# Side chains at a nanobody interface with a DUF1320 protein

This site asks a binder to handle mixed chemistry in a small space. Helices present small and hydrophobic side chains close to a glutamate, and neighboring loops add aromatic rings, exposed backbone and more charge. A binder has to cover the nonpolar surface without stranding the polar groups beside it.

The target is a DUF1320 domain-containing protein from Rhodobacterales: MDYTSQQELETRYGRRLLVDLTDRSDEPTGVIDAAIVSAAITSAQALVDGFLANHYALPLAEVPDLVAKVTRALVIYELHIYDAPEKIAAEEKKARETLKGIGEGKIRLPIAGVEPAEKPENDVRFTKRERPMSADSMKSYI

The starting binder is a 114-residue nanobody: QVQLVETGGGLVQPGGSLRLSCTASGFTISIPLMTWYRQAPGKQRELVAVIGASGGATNYTDSVRGRFTISRDNTKNMVYLQMNSLKPEDTAVYYCNVPAARSWGQGTQVTVSS

Predicted starting complex, target first:
């Protein structure tokens, strides 16, 4: 499941920035390199899933705006190889703090009633189990 | 510009262990996120593991979960993939990648056979 897209990144950050960040190899084309953007989205989403899986069944039934926002902040920051603008670096830091809060259960997503199935209460100590959902999703391993 | 160097591959028997290392250079900032991929012969490259800049956040594809551990050493700017309980189906060329990289490095070959 995709939490964001190249079009959403273009809308948020501008096409020119994405060209500047992705078309800087030895063979510039003057356009956004969609393969680099796709790779950045894929890896950022895999990381975000590691935090979500602590409390939410994956894939999500819907993508909350907060999840899309933090994913975009990770993607655009990850595309930089030199100093990122202060605003972009600050947004990535906030995104990391938000993801930590989600993974610790301190921030709850506005998704109706969806939390990971979990069970341990019976005996035990329990906090939760991090039993991931289906085998085909990328799940965190603590 | 961005250069990735993978090391640590080799031939190992089933059940064995290897530790892969990755260095990415060409950044003037800390590497924010690093991902291991692998490509077996005749297959598409697949994501194996990902680690965030702080080192505390990780994720894995299901086929390696519980057997592989991604980690980083910020004092050395290194990212590692500890591979335990290796199986023949783990045989592949392993690549590290950062989102800003335009091309893949040469990778490091892991072969698991008796």
């Amino acid at each position: 499941m995709d939490y964001t897209s190249q079009q959403e990144l273009e809308t948020r950050y501008g096409r020119r920035l994405l060209v500047d960040l992705t078309d800087r190899s030895d063979e510039p084309t003057g356009v956004i390199d969609a393969a680099i953007v796709s790779a950045a989205i894929t890896s950022a989403q895999a990381l975000v899933d590691g935090f979500l899986a602590n409390h939410y069944a994956l894939p999500l039934a819907e993508v909350p705006d907060l999840v899309a926002k933090v994913t975009r902040a990770l993607v655009i920051y990850e595309l930089h190889i030199y100093d990122a603008p202060e605003k972009i670096a600050a947004e990535e830091k906030k995104a990391r703090e938000t993801l930590k809060g989600i993974g610790e259960g301190k921030i709850r997503l506005p998704i109706a009633g969806v939390e990971p199935a979990e069970k341990p209460e019976n005996d035990v100590r329990f906090t939760k189990r991090e039993r991931p959902m289906s085998a085909d999703s990328m799940k965190s391993y603590i | 510009q961005v250069q990735l160097v993978e090391t640590g591959g080799g031939l190992v028997q089933p059940g064995g262990s290897l530790r892969l290392s990755c260095t990415a250079s060409g950044f003037t900032i800390s590497i924010p996120l690093m991902t291991w991929y692998r490509q077996a012969p005749g297959k598409q490259r697949e994501l194996v593991a990902v680690i965030g800049a702080s080192g505390g956040a990780t994720n894995y594809t299901d086929s390696v979960r519980g057997r592989f551990t991604i980690s980083r050493d910020n004092t050395k700017n290194m990212v590692y993939l500890q591979m335990n309980s290796l199986k023949p189906e783990d045989t592949a060329v392993y690549y590290c990648n950062v989102p800003a990289a335009r091309s893949w490095g040469q990778g490091t070959q892991v072969t698991v056979s008796s």

All structures and binding effects here are computed, not measured, and may be mistaken. Numbering runs sequentially along each chain and follows no antibody scheme. Each trial is compared with the baseline, the best design up to that point.

## CDR1 against the helices and the Ile81 loop

Trial 1 puts leucine in place of the binder's Ile29, and the variant is predicted to perform far worse than the baseline. Ile29, in CDR1, rests against the target's Tyr82 and Asp83. With leucine, no reliable binding pose emerges. The two side chains are equally large and similarly hydrophobic, so the position of the branch may matter, perhaps for shaping the loop.

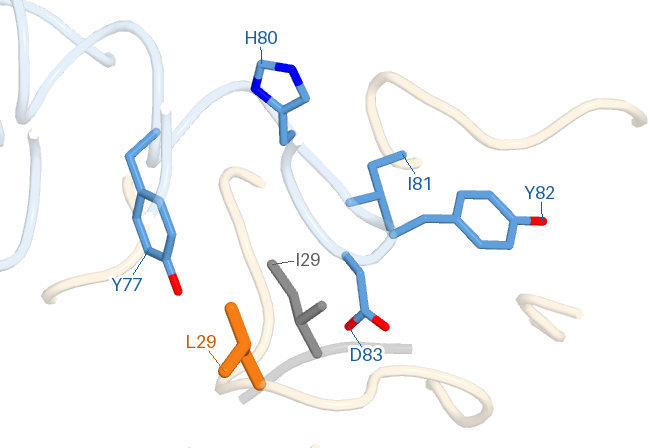
Leucine in place of Ile29 near the target's Ile81, Tyr82 and Asp83, with the old side chain gray, the new one orange and target residues blue. The close-ups each come from a single predicted structure, whose polar contacts are dashed; a bond that most other predictions lack is treated as absent in the text.

In trial 2, carrying valine in place of Leu33, the binder is expected to bind much more weakly. This CDR1 leucine lies across the target's Ser43, Leu47 and Glu78, linking two helical stretches. The variant has no dependable pose. Valine is shorter and branches closer to the backbone, so it probably cannot span the same surface.

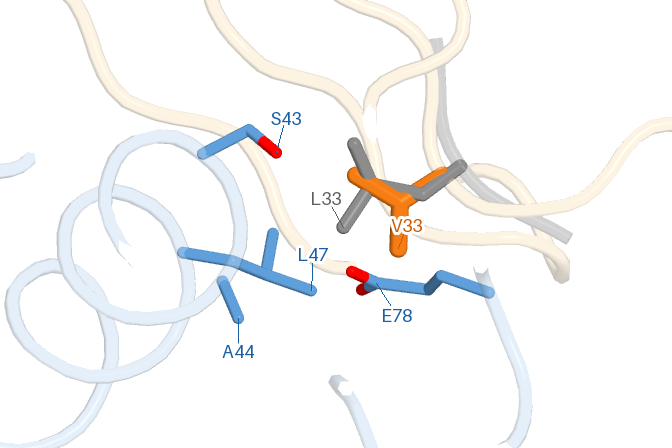
Valine in place of Leu33, laid onto the baseline pose beside the target's Ser43, Ala44, Leu47 and Glu78.

If trial 3's mutations are applied together (valine in place of Thr28, methionine in place of Leu33 and isoleucine in place of Val50), predicted binding drops steeply. In the baseline, the binder's Thr28 touches the target's Tyr82 and makes a backbone-to-backbone hydrogen bond with Ile81. Leu33 covers the helical patch, and Val50 in CDR2 meets the target's Ala46 and Leu47. All the replacements are hydrophobic, yet the complex cannot be placed with confidence, and no single mutation can be blamed.

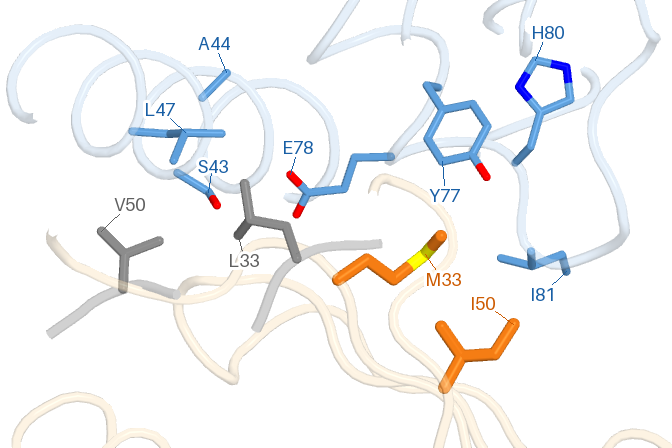
Methionine in place of Leu33 and isoleucine in place of Val50, with the target's Ser43, Leu47, Tyr77 and Glu78.

In trial 4, histidine in place of Pro32 in CDR1 strongly favors binding in the prediction. Proline leans on the target's Tyr77 and Glu78, but has neither a polar side chain nor a backbone NH. Histidine hydrogen-bonds to Glu78 and to the backbone of the target's Ile81, while also lying against that isoleucine. A compact ring with polar nitrogens plausibly suits this mixed surface.

The pose shifts as well. The backbone of the binder's Leu33 gains a hydrogen bond to Glu78, and the binder's framework Leu47 reaches the target's Thr42. The binder's Thr28 gives up its bond to Ile81 and its contact with Tyr82. This variant becomes the baseline.

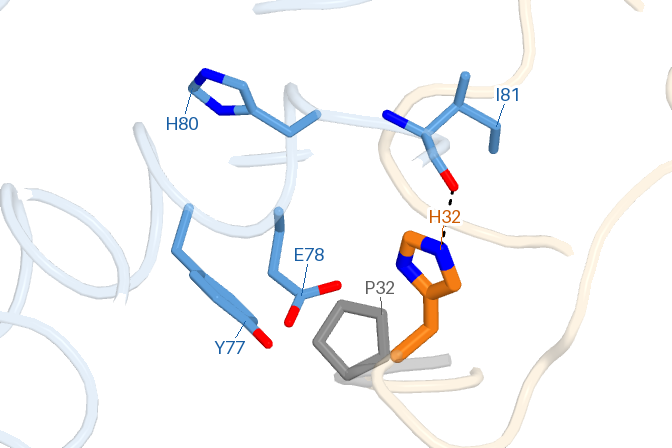
Histidine in place of Pro32, with the target's Tyr77, Glu78, His80 and Ile81.

Were the binder to take on asparagine in place of Leu33, as in trial 5, the predicted result would be a large loss of binding. Leucine now contacts the target's Ser43, Ala44, Leu47 and Glu78. Asparagine still touches Leu47 and hydrogen-bonds to Glu78, but loses Ser43 and Ala44. The binder's His32 also loses its bond to Glu78, and its Thr35 leaves Ser43. A polar amide seems a poor exchange for leucine's nonpolar coverage, even with a hydrogen-bonding partner in reach.

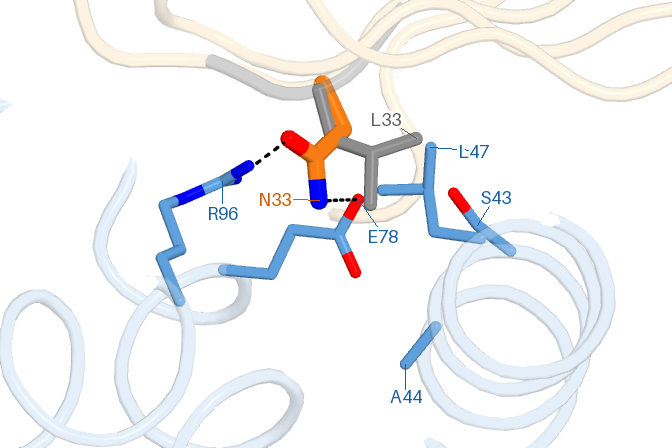
Asparagine in place of Leu33, with the target's Ser43, Ala44, Leu47 and Glu78.

Trial 6 combines alanine in place of Gly26, glutamine in place of His32 and serine in place of Leu33, and what it produces is far weaker predicted binding. The binder's Gly26 only grazes the target's Tyr82, whereas His32 and Leu33 are central around Glu78. No convincing pose remains. Shrinking residue 33 would fit the earlier losses there, but this trial cannot separate that effect from the others.

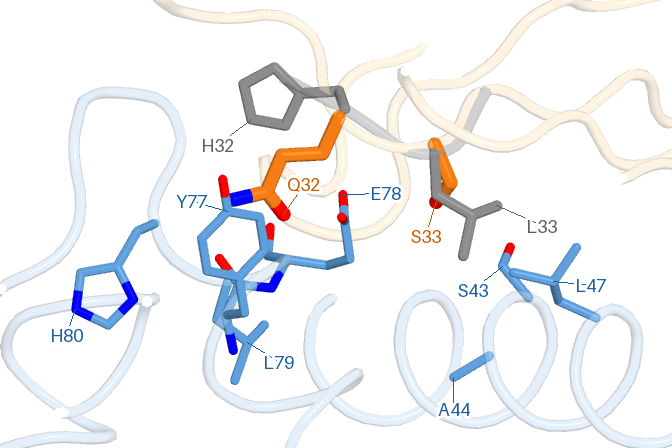
Serine in place of Leu33 and glutamine in place of His32, laid onto the baseline pose near the target's Ser43, Leu47, Tyr77 and Glu78.

Trial 7 puts arginine in place of His32, and against the target this variant is computed to perform far worse. Arginine might seem a natural partner for the target's Glu78, but the model finds no settled arrangement. Its long, flexible chain may be unable to reproduce the close fit of histidine between Glu78 and Ile81.

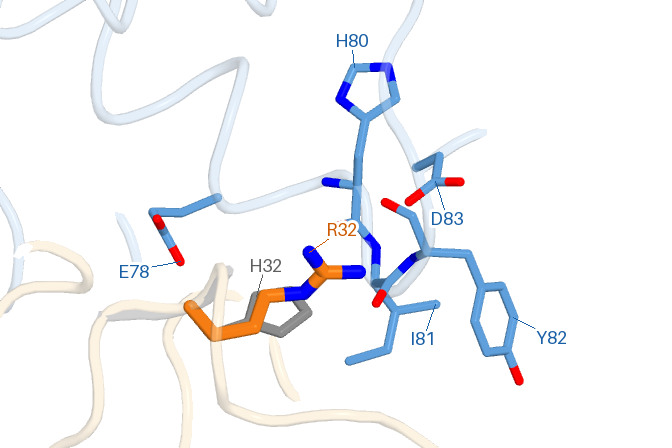
Arginine in place of His32, laid onto the baseline pose beside the target's Glu78, Ile81 and Asp83.

## CDR3 beside Arg24 and Leu79

With glutamate in place of Ala100 in trial 8, the binder is predicted to bind much less well than the baseline. This CDR3 alanine hydrogen-bonds through its backbone to the target's Arg24 and nestles against Leu79 and Ile81. The variant yields no trustworthy pose. Glutamate probably brings too much bulk and charge to a nonpolar spot near the target's own Glu78.

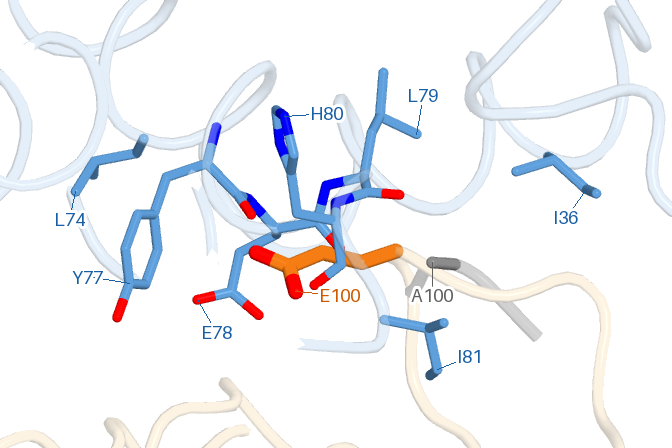
Glutamate in place of Ala100, laid onto the baseline pose among the target's Ile36, Glu78, Leu79 and Ile81.

If glycine goes in place of Ala100, as in trial 9, binding is again expected to fall sharply. Glycine could in principle keep the backbone bond to the target's Arg24, but the pose becomes uncertain. It lacks the methyl group available to meet Leu79 and Ile81, and it makes the loop more flexible. Together with trial 8, this suggests a need for a small side chain that still fills some space.

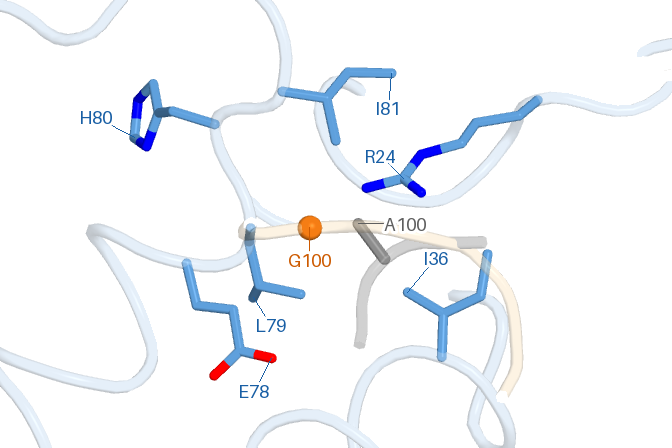
Glycine in place of Ala100, with the target's Arg24, Leu79 and Ile81.

## CDR1 at the rim

In trial 10, valine in place of Ile31 disfavors binding in the model. The binder's Ile31 makes only light contact with the target's Tyr77, Glu78, Tyr82 and Asp83, and valine retains just the first two. The pose moves, parting the binder's Thr35 from the target's Ser43 and the binder's Leu47 from the target's Ala46. Isoleucine's extra carbon may help seat CDR1 despite its faint contacts.

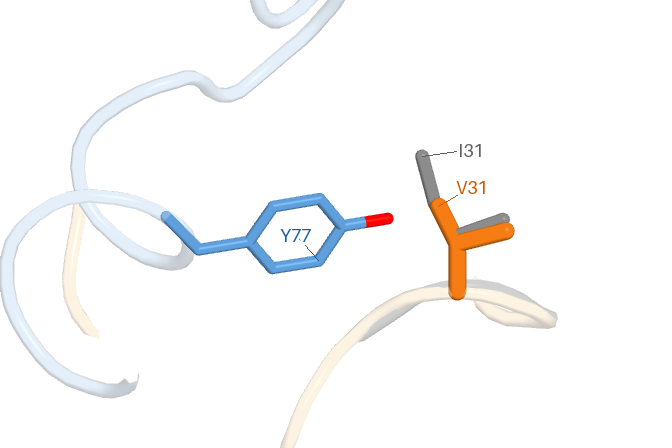
Valine in place of Ile31 near the target's Tyr77, with the old binder laid onto the new pose.

Were the binder to adopt proline in place of Gly26, the mutation in trial 11, it would be expected to lose binding strength. Glycine's glancing contact with the target's Tyr82 disappears, and proline makes no lasting contact of its own. Farther away, the binder's Thr35 and Leu47 lose the target's Ser43 and Thr42, respectively. The local contacts explain little, though proline's ring may constrain the start of CDR1 unfavorably.

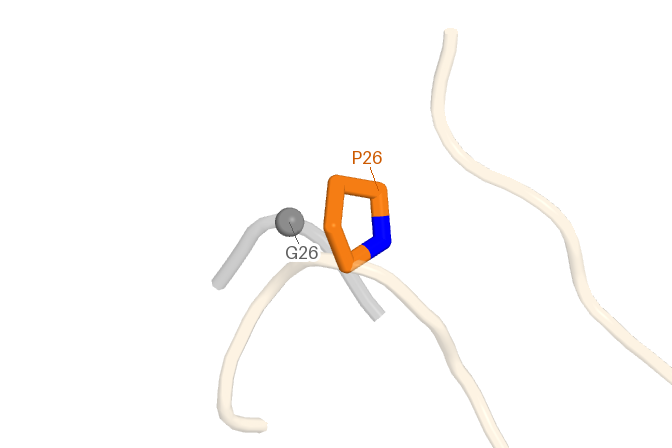
Proline in place of Gly26, with no target residue close enough to be drawn.

## CDR2 along the Leu47 helix, and the flanking loops

What leucine in place of Val50 produces in trial 12 is much weaker predicted binding. Valine sits against the target's Ala46 and Leu47, and leucine keeps both while adding Ser43. However, the pose shifts: the binder's Phe27 loses the target's Ile81, its Thr35 loses Ser43 and its Leu47 loses Thr42. The longer side chain appears to gain local contact at the expense of the wider fit.

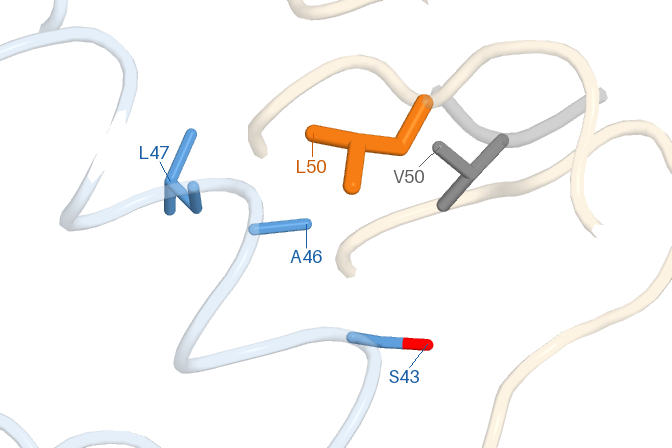
Leucine in place of Val50, with the target's Ser43, Ala46 and Leu47.

Trial 13 puts glycine in place of Ala57, and the variant is predicted to perform better than the baseline. This CDR2 alanine presses against the target's Phe51, while glycine only brushes Phe51 and Leu47. The binder's Ile31 gains a backbone hydrogen bond to the target's Tyr77. Meanwhile, the binder's Thr35 loses the target's Ser43, and its Leu47 loses Thr42 and Ala46.

Removing the methyl group may let the loops settle more comfortably. Similar peripheral contacts vanish in poorer variants too, so their loss alone is a weak guide to the outcome. Gly57 is carried forward.

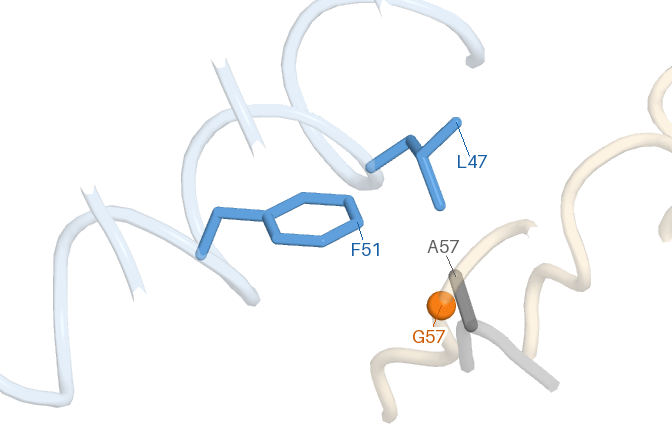
Glycine in place of Ala57, with the target's Leu47 and Phe51.

In trial 14, carrying arginine in place of Gly26, serine in place of Gly56 and asparagine in place of Arg102, the binder is expected to bind better. Arg26 has no persistent contact with the target. Ser56 in CDR2 skims the target's Leu47, Phe51 and Arg96, where glycine skimmed only Phe51. In CDR3, Asn102 keeps contact with the target's Ile36 but gives up Arg24, Ser25 and the salt bridge to Asp33.

The binder's Ala100 also trades contact with the target's Ile81 for Glu78, and its Pro99 leaves Ala40. These contacts offer no clear reason for the gain, and none of the mutations is tested alone. All three enter the baseline.

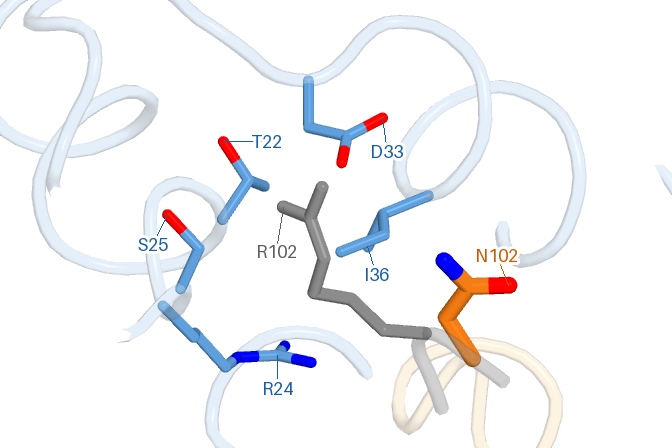
Asparagine in place of Arg102, with the target's Arg24, Ser25, Asp33 and Ile36.

If trial 15's mutations are applied to CDR2 (asparagine in place of Gly52, proline in place of Ser54 and threonine in place of Asn59), modelled binding goes down greatly. The binder's Gly52 and Ser54 lie at the fringes of the target's Leu47 and Arg96, respectively. Its Asn59 hydrogen-bonds to the backbone of the target's Ala46 and contacts Ala46 and Gly50. The variant has no well-defined pose. Threonine may be too short for that bond, or the other mutations may distort the loop.

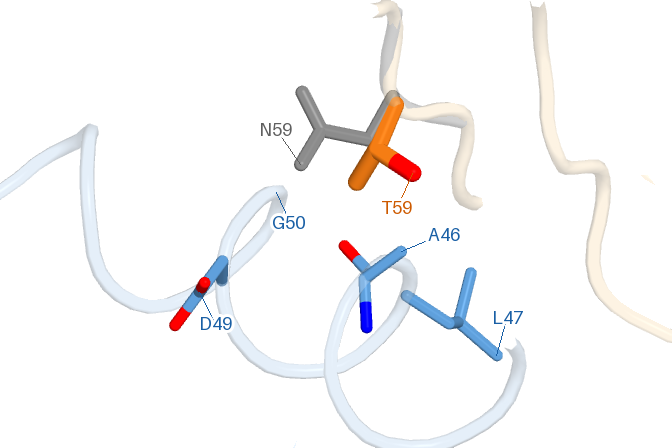
Threonine in place of Asn59, laid onto the baseline pose beside the target's Ala46, Leu47, Asp49 and Gly50.

## Around Glu78 and Ser43

Trial 16 tests glycine in place of Ala100 on the current baseline, and the mutation strongly disfavors predicted binding. Alanine now lies against the target's Glu78 and Leu79, still with its backbone bond to Arg24. As in trial 9, glycine leaves the pose unresolved. Seeing this in two backgrounds strengthens the inference that the methyl group matters, whether for contact or for loop shape.

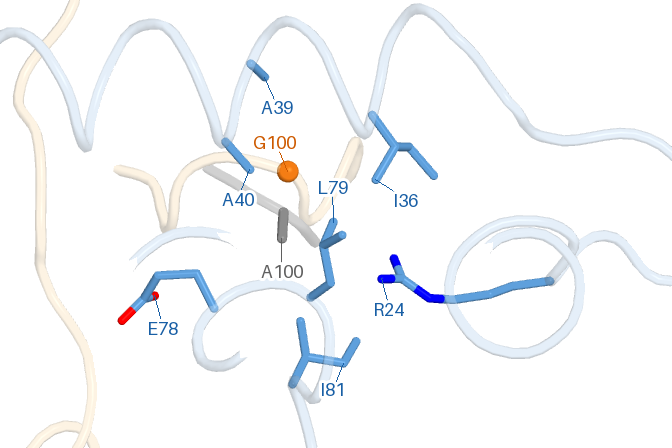
Glycine in place of Ala100, laid onto the baseline pose with the target's Arg24, Glu78, Leu79 and Ile81.

Were the binder to take on glycine in place of His32, as in trial 17, a large loss of binding would be expected. In this baseline, histidine no longer bonds to the target's Glu78, but still lies against Ile81 and hydrogen-bonds to its backbone. Without the side chain, no credible pose is found. The fit against Ile81 may therefore be an important part of what histidine contributes.

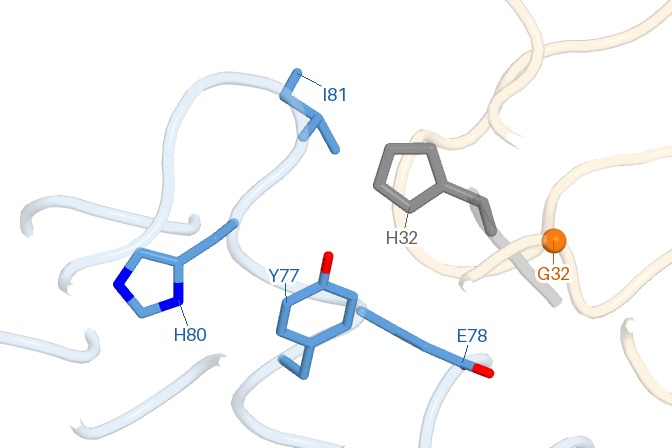
Glycine in place of His32, with the target's Tyr77, Glu78, His80 and Ile81.

In trial 18, isoleucine in place of Thr35 produces far weaker computed binding. The binder's threonine, at the end of CDR1, only just reaches the target's Ser43. With isoleucine the binder adopts a different pose, in which this residue contacts the target's Gly50. The added bulk or the missing hydroxyl may be incompatible with the baseline arrangement.

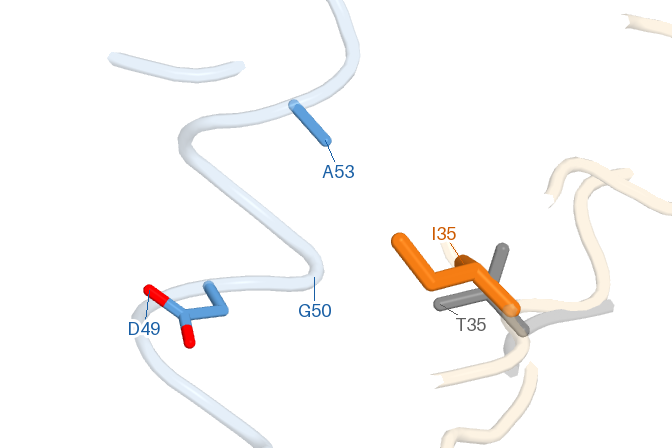
Isoleucine in place of Thr35 near the target's Asp49, Gly50 and Ala53, with the old binder laid onto the new pose.

## What this target wants from a binder

The best design comes from trial 14 and carries Arg26, His32, Ser56, Gly57 and Asn102. It is predicted to bind far better than the starting nanobody, with a confidently modelled interface.

Its sequence is: QVQLVETGGGLVQPGGSLRLSCTASRFTISIHLMTWYRQAPGKQRELVAVIGASGSGTNYTDSVRGRFTISRDNTKNMVYLQMNSLKPEDTAVYYCNVPAANSWGQGTQVTVSS

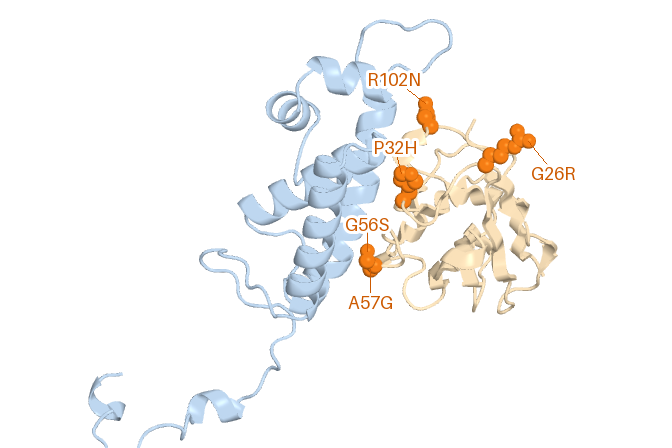
The final complex, with the target pale blue, the binder pale orange and the side chains that differ from the start as orange spheres.

The predictions favor a closely fitted CDR1. Binder position 32 does best with histidine, a compact polar ring that lies against the target's Ile81 and bonds to its backbone. Position 33 favors leucine, spanning the target's Ser43, Leu47 and Glu78. Isoleucine is preferred at binder positions 29 and 31, and the backbone of 31 bonds to the target's Tyr77. The binder's Val2 and Phe27 add nonpolar cover over the target's Tyr82.

In CDR2, the predictions favor a modest valine at 50 against the target's Ala46 and Leu47, and glycine at 57. The binder's Asn59 supplies a hydrogen bond to the Ala46 backbone, though it is never varied alone. In CDR3, position 100 favors alanine, which fits against the target's Glu78 and Leu79 and bonds through its backbone to Arg24. The binder's Pro99 and Asn102 touch the target's Ser43 and Ile36, and the starting salt bridge from position 102 appears dispensable.

The predictions argue against extra bulk at binder positions 35 and 50, shorter or polar side chains at 33, and proline at 26. They also disfavor glycine at 32 or 100, arginine at 32 and glutamate at 100. On this surface, shape appears to count for more than an added contact or a nearby opposite charge.